Mutations in a minibinder against a thiamine biosynthesis protein

The target is a thiamine biosynthesis protein from Propionibacterium freudenreichii, or possibly one domain of it, and the binder is an 84-residue minibinder.

Target sequence: MKVIINGEATQVDADTVAALVSQRTGRALAPDGTPADGGRLGLAVALNDEVVLRRNWHATPLTEGATIEIVTATQGG

Starting binder sequence: SPPIYKLTDKGKERVNKAIEFWKKELNKEKEVTISLDDKGEYLTIKLEGKEVTLPFEDIIVALFLGSKNPKVIESFAEKVIEEQ

The site on the target includes the strand residues Ala44, Ala46, Glu69 and Val71, and a helical stretch from Arg54 to Asn56. Loops supply Arg40 to Leu43, Asp49 to Leu53, Thr72, Ala73 and Gln75. The starting binder meets this surface mainly with its second and third helices.

Every structure and outcome here is a computed view of the interface, with no laboratory measurement behind it. Each design is made from the running best and compared with it, and all mutations are in the binder.

Design 1. R14L+E83D is predicted to weaken binding. In the starting design, Arg14 in helix 1 grazes target Gln75, and Glu83 in helix 3 forms a salt bridge with target Arg55. Aspartate keeps the charge but has a shorter reach, which may strain that bridge. The variant cannot be placed reliably on the target, however, and either mutation could be responsible.

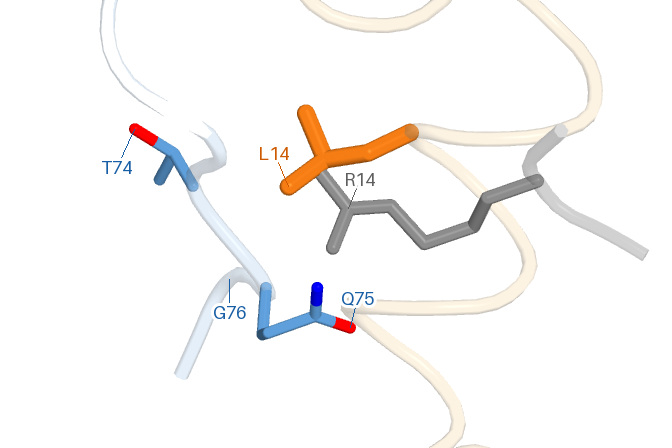
R14L near target Thr74, Gln75 and Gly76, with the variant laid onto the earlier pose; in close-ups the old side chain is gray, the new one orange and the target's residues blue. Only one of the repeated predictions is pictured each time, with dashes for its possible hydrogen bonds; a bond that most other predictions lack is treated as absent in the text.

Design 2. Y5E+D58Q is expected to hurt. Tyr5, in a loop, lies against target Arg40, while Asp58 in helix 2 rests on target Gly42 and pairs with target Arg54. The mutations remove an aromatic face and the charge needed for that salt bridge. Either loss could matter, and the model offers no dependable pose for the variant.

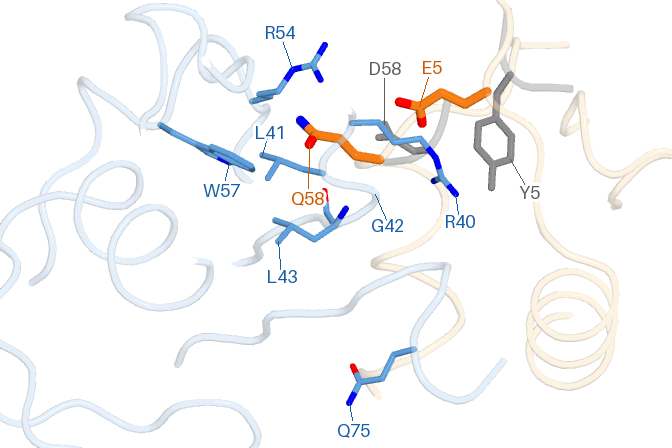
Y5E and D58Q with target residues including Arg40, Gly42 and Arg54.

Design 3. G11E+E57D is predicted to improve binding. Neither position 11 in helix 1 nor position 57 in the loop before helix 2 touches the target consistently, before or after. The neighbouring Asp58 does gain packing against target Arg40. Glutamate favors a helix more than glycine does, and aspartate often caps the start of one, so the benefit may be indirect. Both mutations are carried forward.

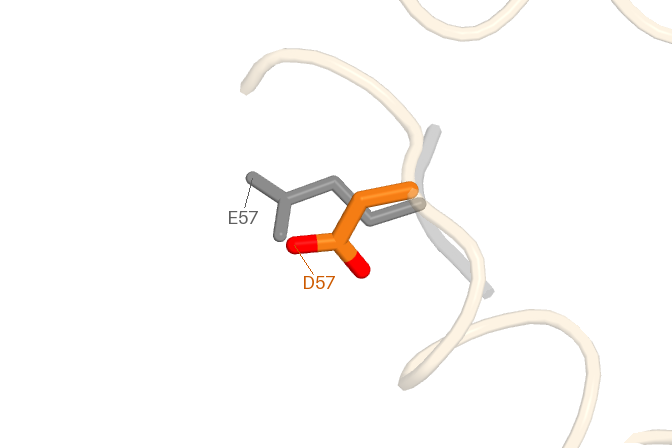
E57D, with no target residue near enough to be drawn.

Design 4. L65A+S75R is predicted to impair binding severely. In the running best, Leu65 in helix 2 covers target Ala73. Ser75 in helix 3 sits against target Glu50 and hydrogen-bonds to the backbone of target Val51. Alanine offers less nonpolar surface, and arginine may be too long for a place so near the target's main chain. These remain inferences, since the variant's position is uncertain.

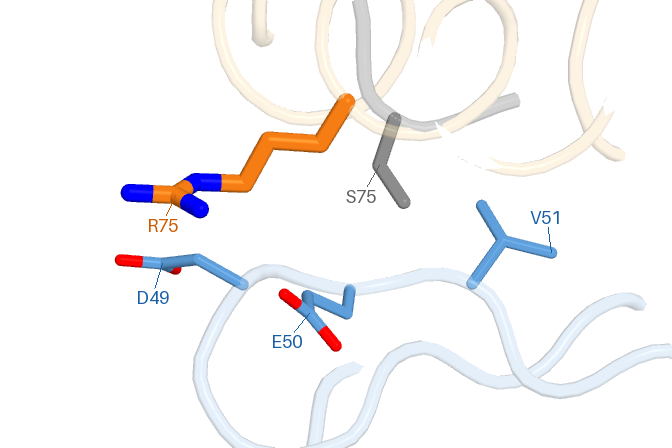
S75R beside target Asp49, Glu50 and Val51.

Design 5. A62I is expected to hurt a great deal. Ala62 in helix 2 nestles against target Leu43, Val71 and Thr72. Isoleucine keeps these partners and adds Gly42 and Ala73, but binder Asp58 loses its packing on Gly42. The larger side chain probably disturbs the close seating of the helix, so touching more of the target brings no benefit.

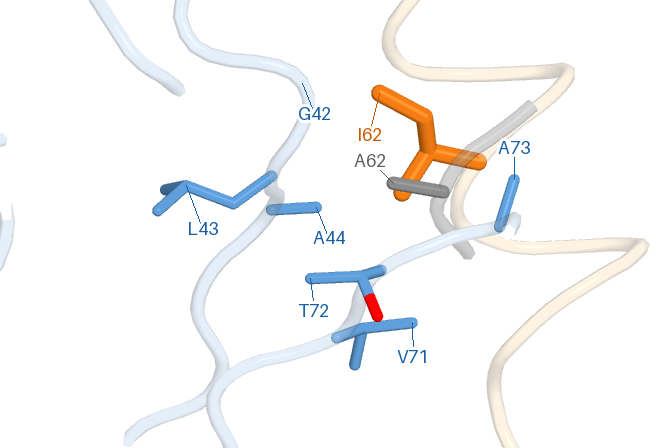
A62I among target Gly42, Leu43, Val71, Thr72 and Ala73.

Design 6. With A62V+K68R, binding is predicted to weaken sharply. Valine adds target Gly42 to the contacts of Ala62, and Arg68 brushes target Glu69 and Gln75 from a loop where lysine had no regular partner. Binder Asp58 loses both its packing and its backbone hydrogen bond at Gly42, and binder Ile59 leaves target Ala44. The resemblance to design 5 points to position 62, although K68R may contribute.

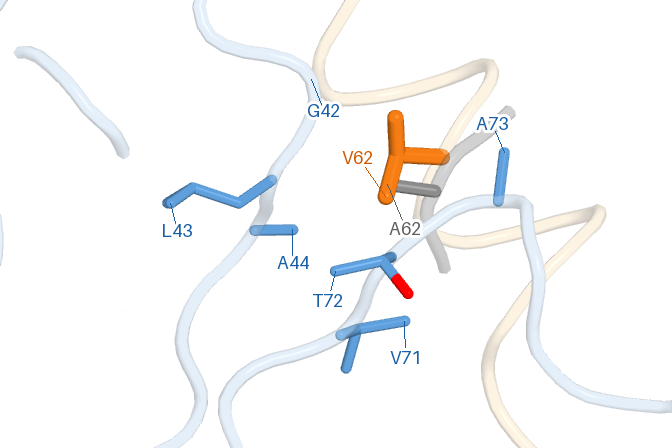
A62V among target Gly42, Leu43, Ala44, Val71 and Thr72.

Design 7. P2K+V61N is expected to help. Position 2, in the opening loop, has no lasting contact as either residue. Val61 in helix 2 packs against target Ala73, whereas asparagine only skims it. The contacts do not explain the gain, and it cannot be assigned to one mutation. The pair joins the running best.

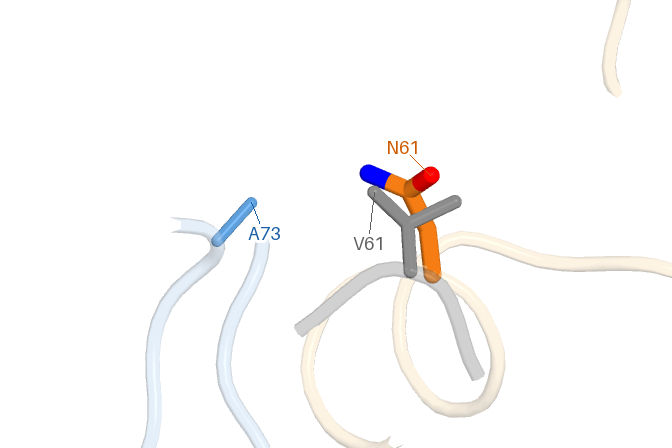
V61N next to target Ala73.

Design 8. D57T+S67I is predicted to impair binding. In the current running best, Asp57 forms a salt bridge with target Arg54, which neutral threonine gives up. Ile67, in the loop after helix 2, packs against target Glu69 and Val71, where serine only grazed Val71. Binder Asp58 loses its packing on target Arg40 and its hydrogen bonds to the backbone of Leu41 and Gly42. These polar losses plausibly outweigh the added packing.

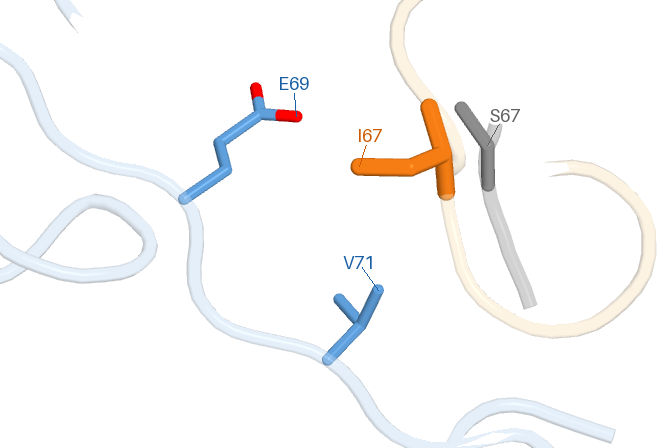
S67I beside target Glu69 and Val71.

Design 9. F76L alone is predicted to weaken binding greatly. Phe76 in helix 3 lies across target Val51 and Leu53, a nonpolar patch well suited to a broad ring. With leucine, no trustworthy bound arrangement emerges. Hydrophobicity by itself seems insufficient here, and the size or flat shape of phenylalanine probably matters.

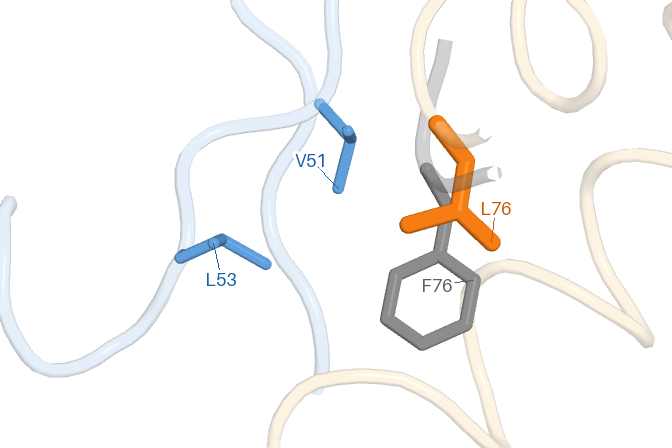
F76L with target Val51 and Leu53.

Design 10. D57E, a return to the starting residue, is expected to hurt. Glutamate keeps the salt bridge with target Arg54, but the binder shifts. Asp58 gains a salt bridge with target Arg55, and binder Ile60 meets target Gly42 and Leu43. In exchange, Asp58 loses the same contacts with Arg40, Leu41 and Gly42 as in design 8. The shorter aspartate at 57 appears to hold its neighbour against this target loop, which also suggests that E57D contributed in design 3.

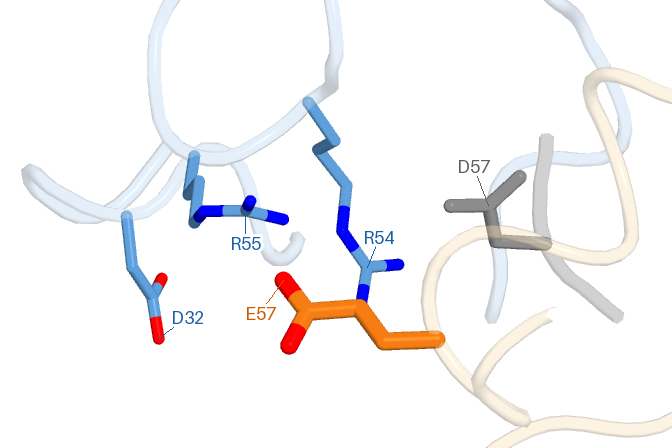
D57E with target Asp32, Arg54 and Arg55, the old binder laid onto the new pose.

Design 11. Y5K+G66S is predicted to impair binding heavily. Lysine replaces the packing of Tyr5 on target Arg40 with a positive charge close to that arginine. Gly66 in helix 2 lightly touches target Val71 to Thr74, and serine there hydrogen-bonds to the backbone of Thr72. Binder Leu63 and Leu65, however, lose target Val51 and Ala73, respectively. Charge repulsion, crowding at the former glycine, or both could account for the result.

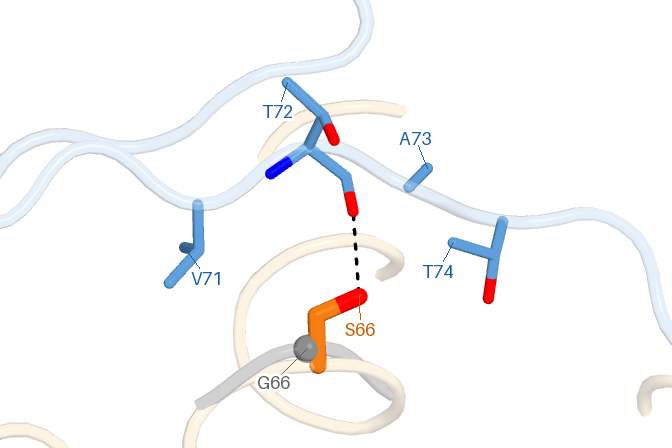
G66S near target Val71, Thr72, Ala73 and Thr74.

Design 12. D57K is expected to hurt badly. It puts a positive side chain where aspartate paired with target Arg54, and the model no longer settles on a credible pose. Repulsion is a likely cause. Together with designs 8 and 10, this suggests that position 57 needs both a negative charge and a short side chain.

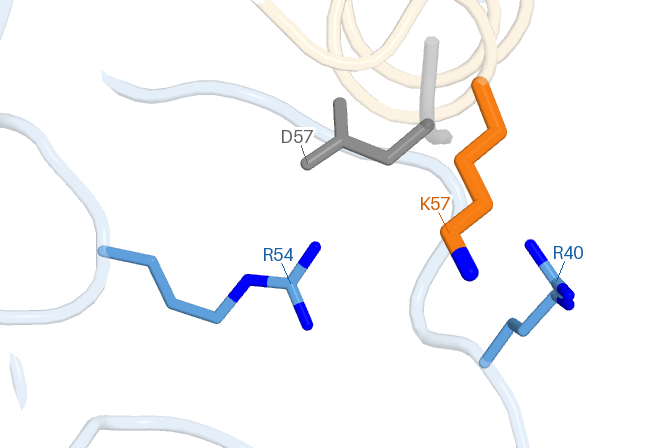
D57K with target Arg40 and Arg54, the variant laid onto the earlier pose.

Design 13. For L65I+V72Y, the prediction is much weaker binding. Leu65 covers target Ala73, and Val72 in helix 3 fits against target Ala46 and Asp49. Isoleucine brings branching close to the helix backbone, while tyrosine may be too bulky for the space valine occupies. The variant's placement is too uncertain to show new contacts, and the two effects cannot be separated.

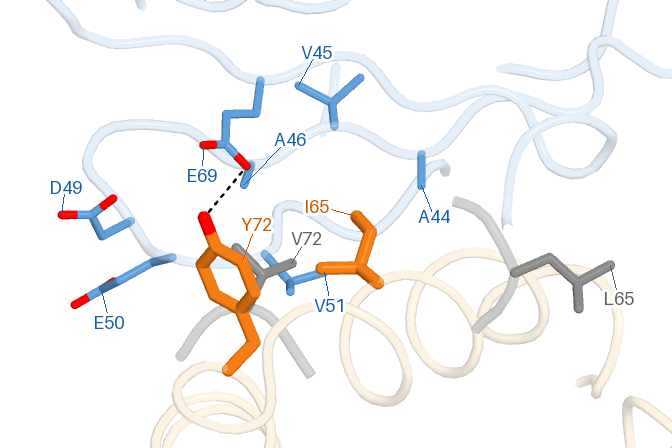
L65I and V72Y with target residues including Ala44, Ala46, Asp49 and Val51.

Design 14. I59E is predicted to strengthen binding substantially. Ile59 in helix 2 packs against target Ala44, Arg54 and Trp57. Glutamate retains only the packing on Arg54 and adds a hydrogen bond to that residue's backbone. It probably satisfies a main-chain NH group that isoleucine cannot, while placing negative charge near a basic stretch of the target. This design becomes the running best.

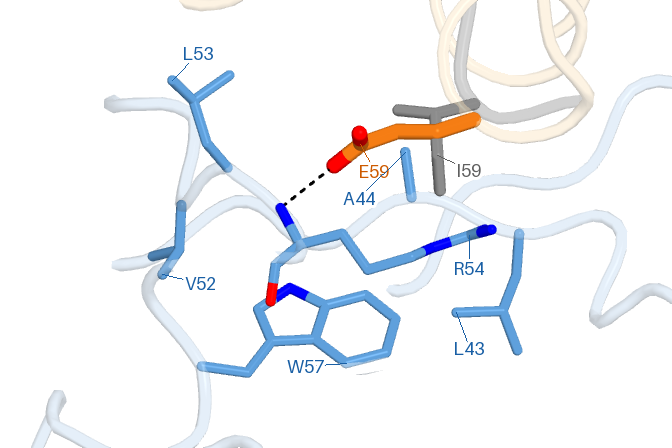
I59E with target residues including Ala44, Leu53, Arg54 and Trp57.

Design 15. F21K+N61A is expected to hurt. Position 21 in helix 1 stays clear of the target, and alanine at 61 skims target Ala73 much as asparagine does. Binder Ala62 gains target Ala44 and Val71, and binder Ser75 gains packing on Val51. Meanwhile, binder Val72 loses target Ala46 and Asp49, and binder Val80 loses Leu53. Removing Phe21 may disturb the binder's own packing and move helix 3, but neither mutation is tested alone.

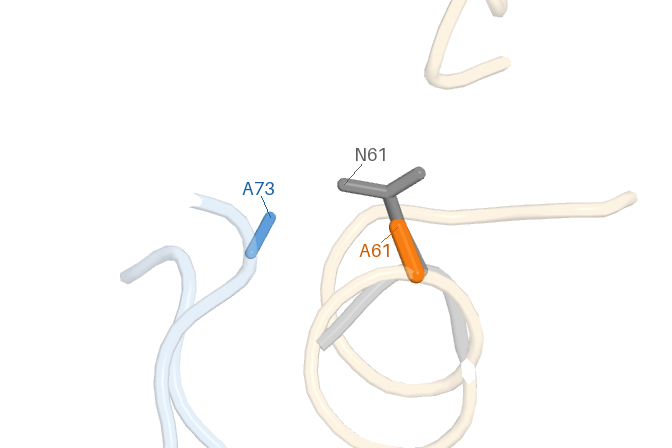
N61A next to target Ala73.

Design 16. S75K+V80M is predicted to weaken binding. Lys75 still lies against target Glu50 but lacks the hydrogen bond that serine makes to the backbone of Val51. Met80 in helix 3 packs on target Leu53, as valine does. Elsewhere, binder Arg14 gains a hydrogen bond to the backbone of target Ala73, and binder Glu83 loses one to Asn56. As in design 4, a long basic residue at 75 seems a poor substitute for serine, although both designs carry a second mutation.

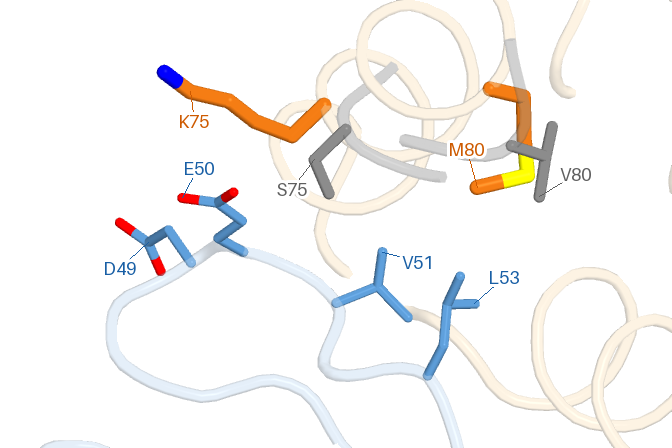
S75K and V80M with target Asp49, Glu50, Val51 and Leu53.

Design 17. A62F is predicted to impair binding. Phenylalanine keeps the contacts of Ala62 with target Leu43 and Thr72 and extends to Gly42 and Ala73. Binder Val72 gains target Val51, but Asp58, Leu65 and Lys79 lose their packing on target Gly42, Ala73 and Leu53, respectively. The penalty is smaller than with isoleucine, though on a different running best, so it need not scale with bulk. All three enlargements at 62 cost Asp58 its packing on Gly42.

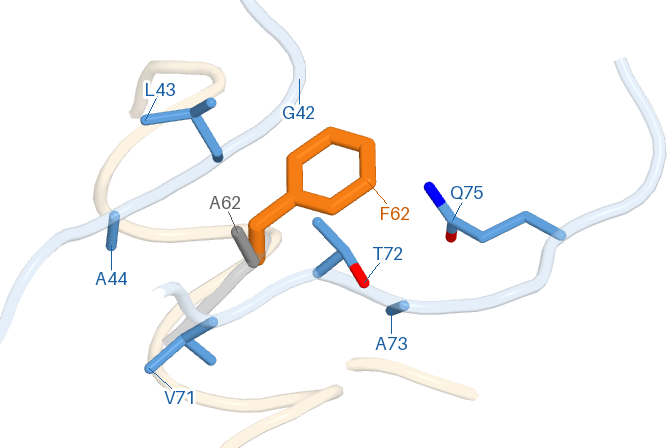
A62F among target residues including Gly42, Leu43, Thr72 and Ala73.

The best overall is design 14, which carries P2K+G11E+E57D+I59E+V61N. Its interface is modelled with confidence, and it is predicted to bind far better than the starting design.

Final binder sequence: SKPIYKLTDKEKERVNKAIEFWKKELNKEKEVTISLDDKGEYLTIKLEGKEVTLPFDDEINALFLGSKNPKVIESFAEKVIEEQ

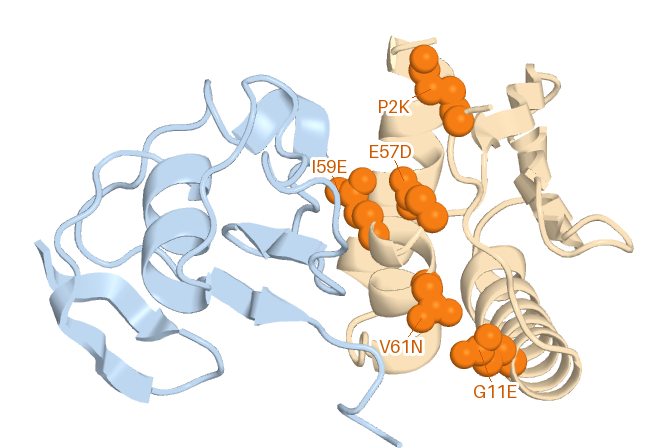
The final complex, with the target in pale blue, the binder in pale orange and the side chains that differ from the start as orange spheres.

Against this target, the predictions favor an acidic start to binder helix 2, facing target Arg40 to Gly42 and Arg54. Glu59 bonds to the backbone of Arg54, and Asp58 pairs with its side chain while bonding to the backbone of Leu41 and Gly42. Aspartate is preferred at 57, perhaps for supporting this arrangement, as it is not itself among the final interface contacts. Further along, the predictions favor a small alanine at 62 against target Leu43 and Thr72, and phenylalanine at 76 over target Val51 and Leu53.

Evidence from paired mutations, which is less certain, supports keeping binder Tyr5 on target Arg40, Leu65 on Ala73, a small Gly66, a compact Val72 on Ala46, Ser75 at the backbone of Val51, and Glu83 at Arg55. Binder Leu63 and Val80 add nonpolar packing, while Asn69 and Lys79 supply polar partners for target Asp49 and Glu50. The predictions disfavor positive charge near target Arg54 and possibly Arg40, larger side chains at binder position 62, a smaller one at 76, and extra packing gained at the cost of hydrogen bonds to the target's backbone.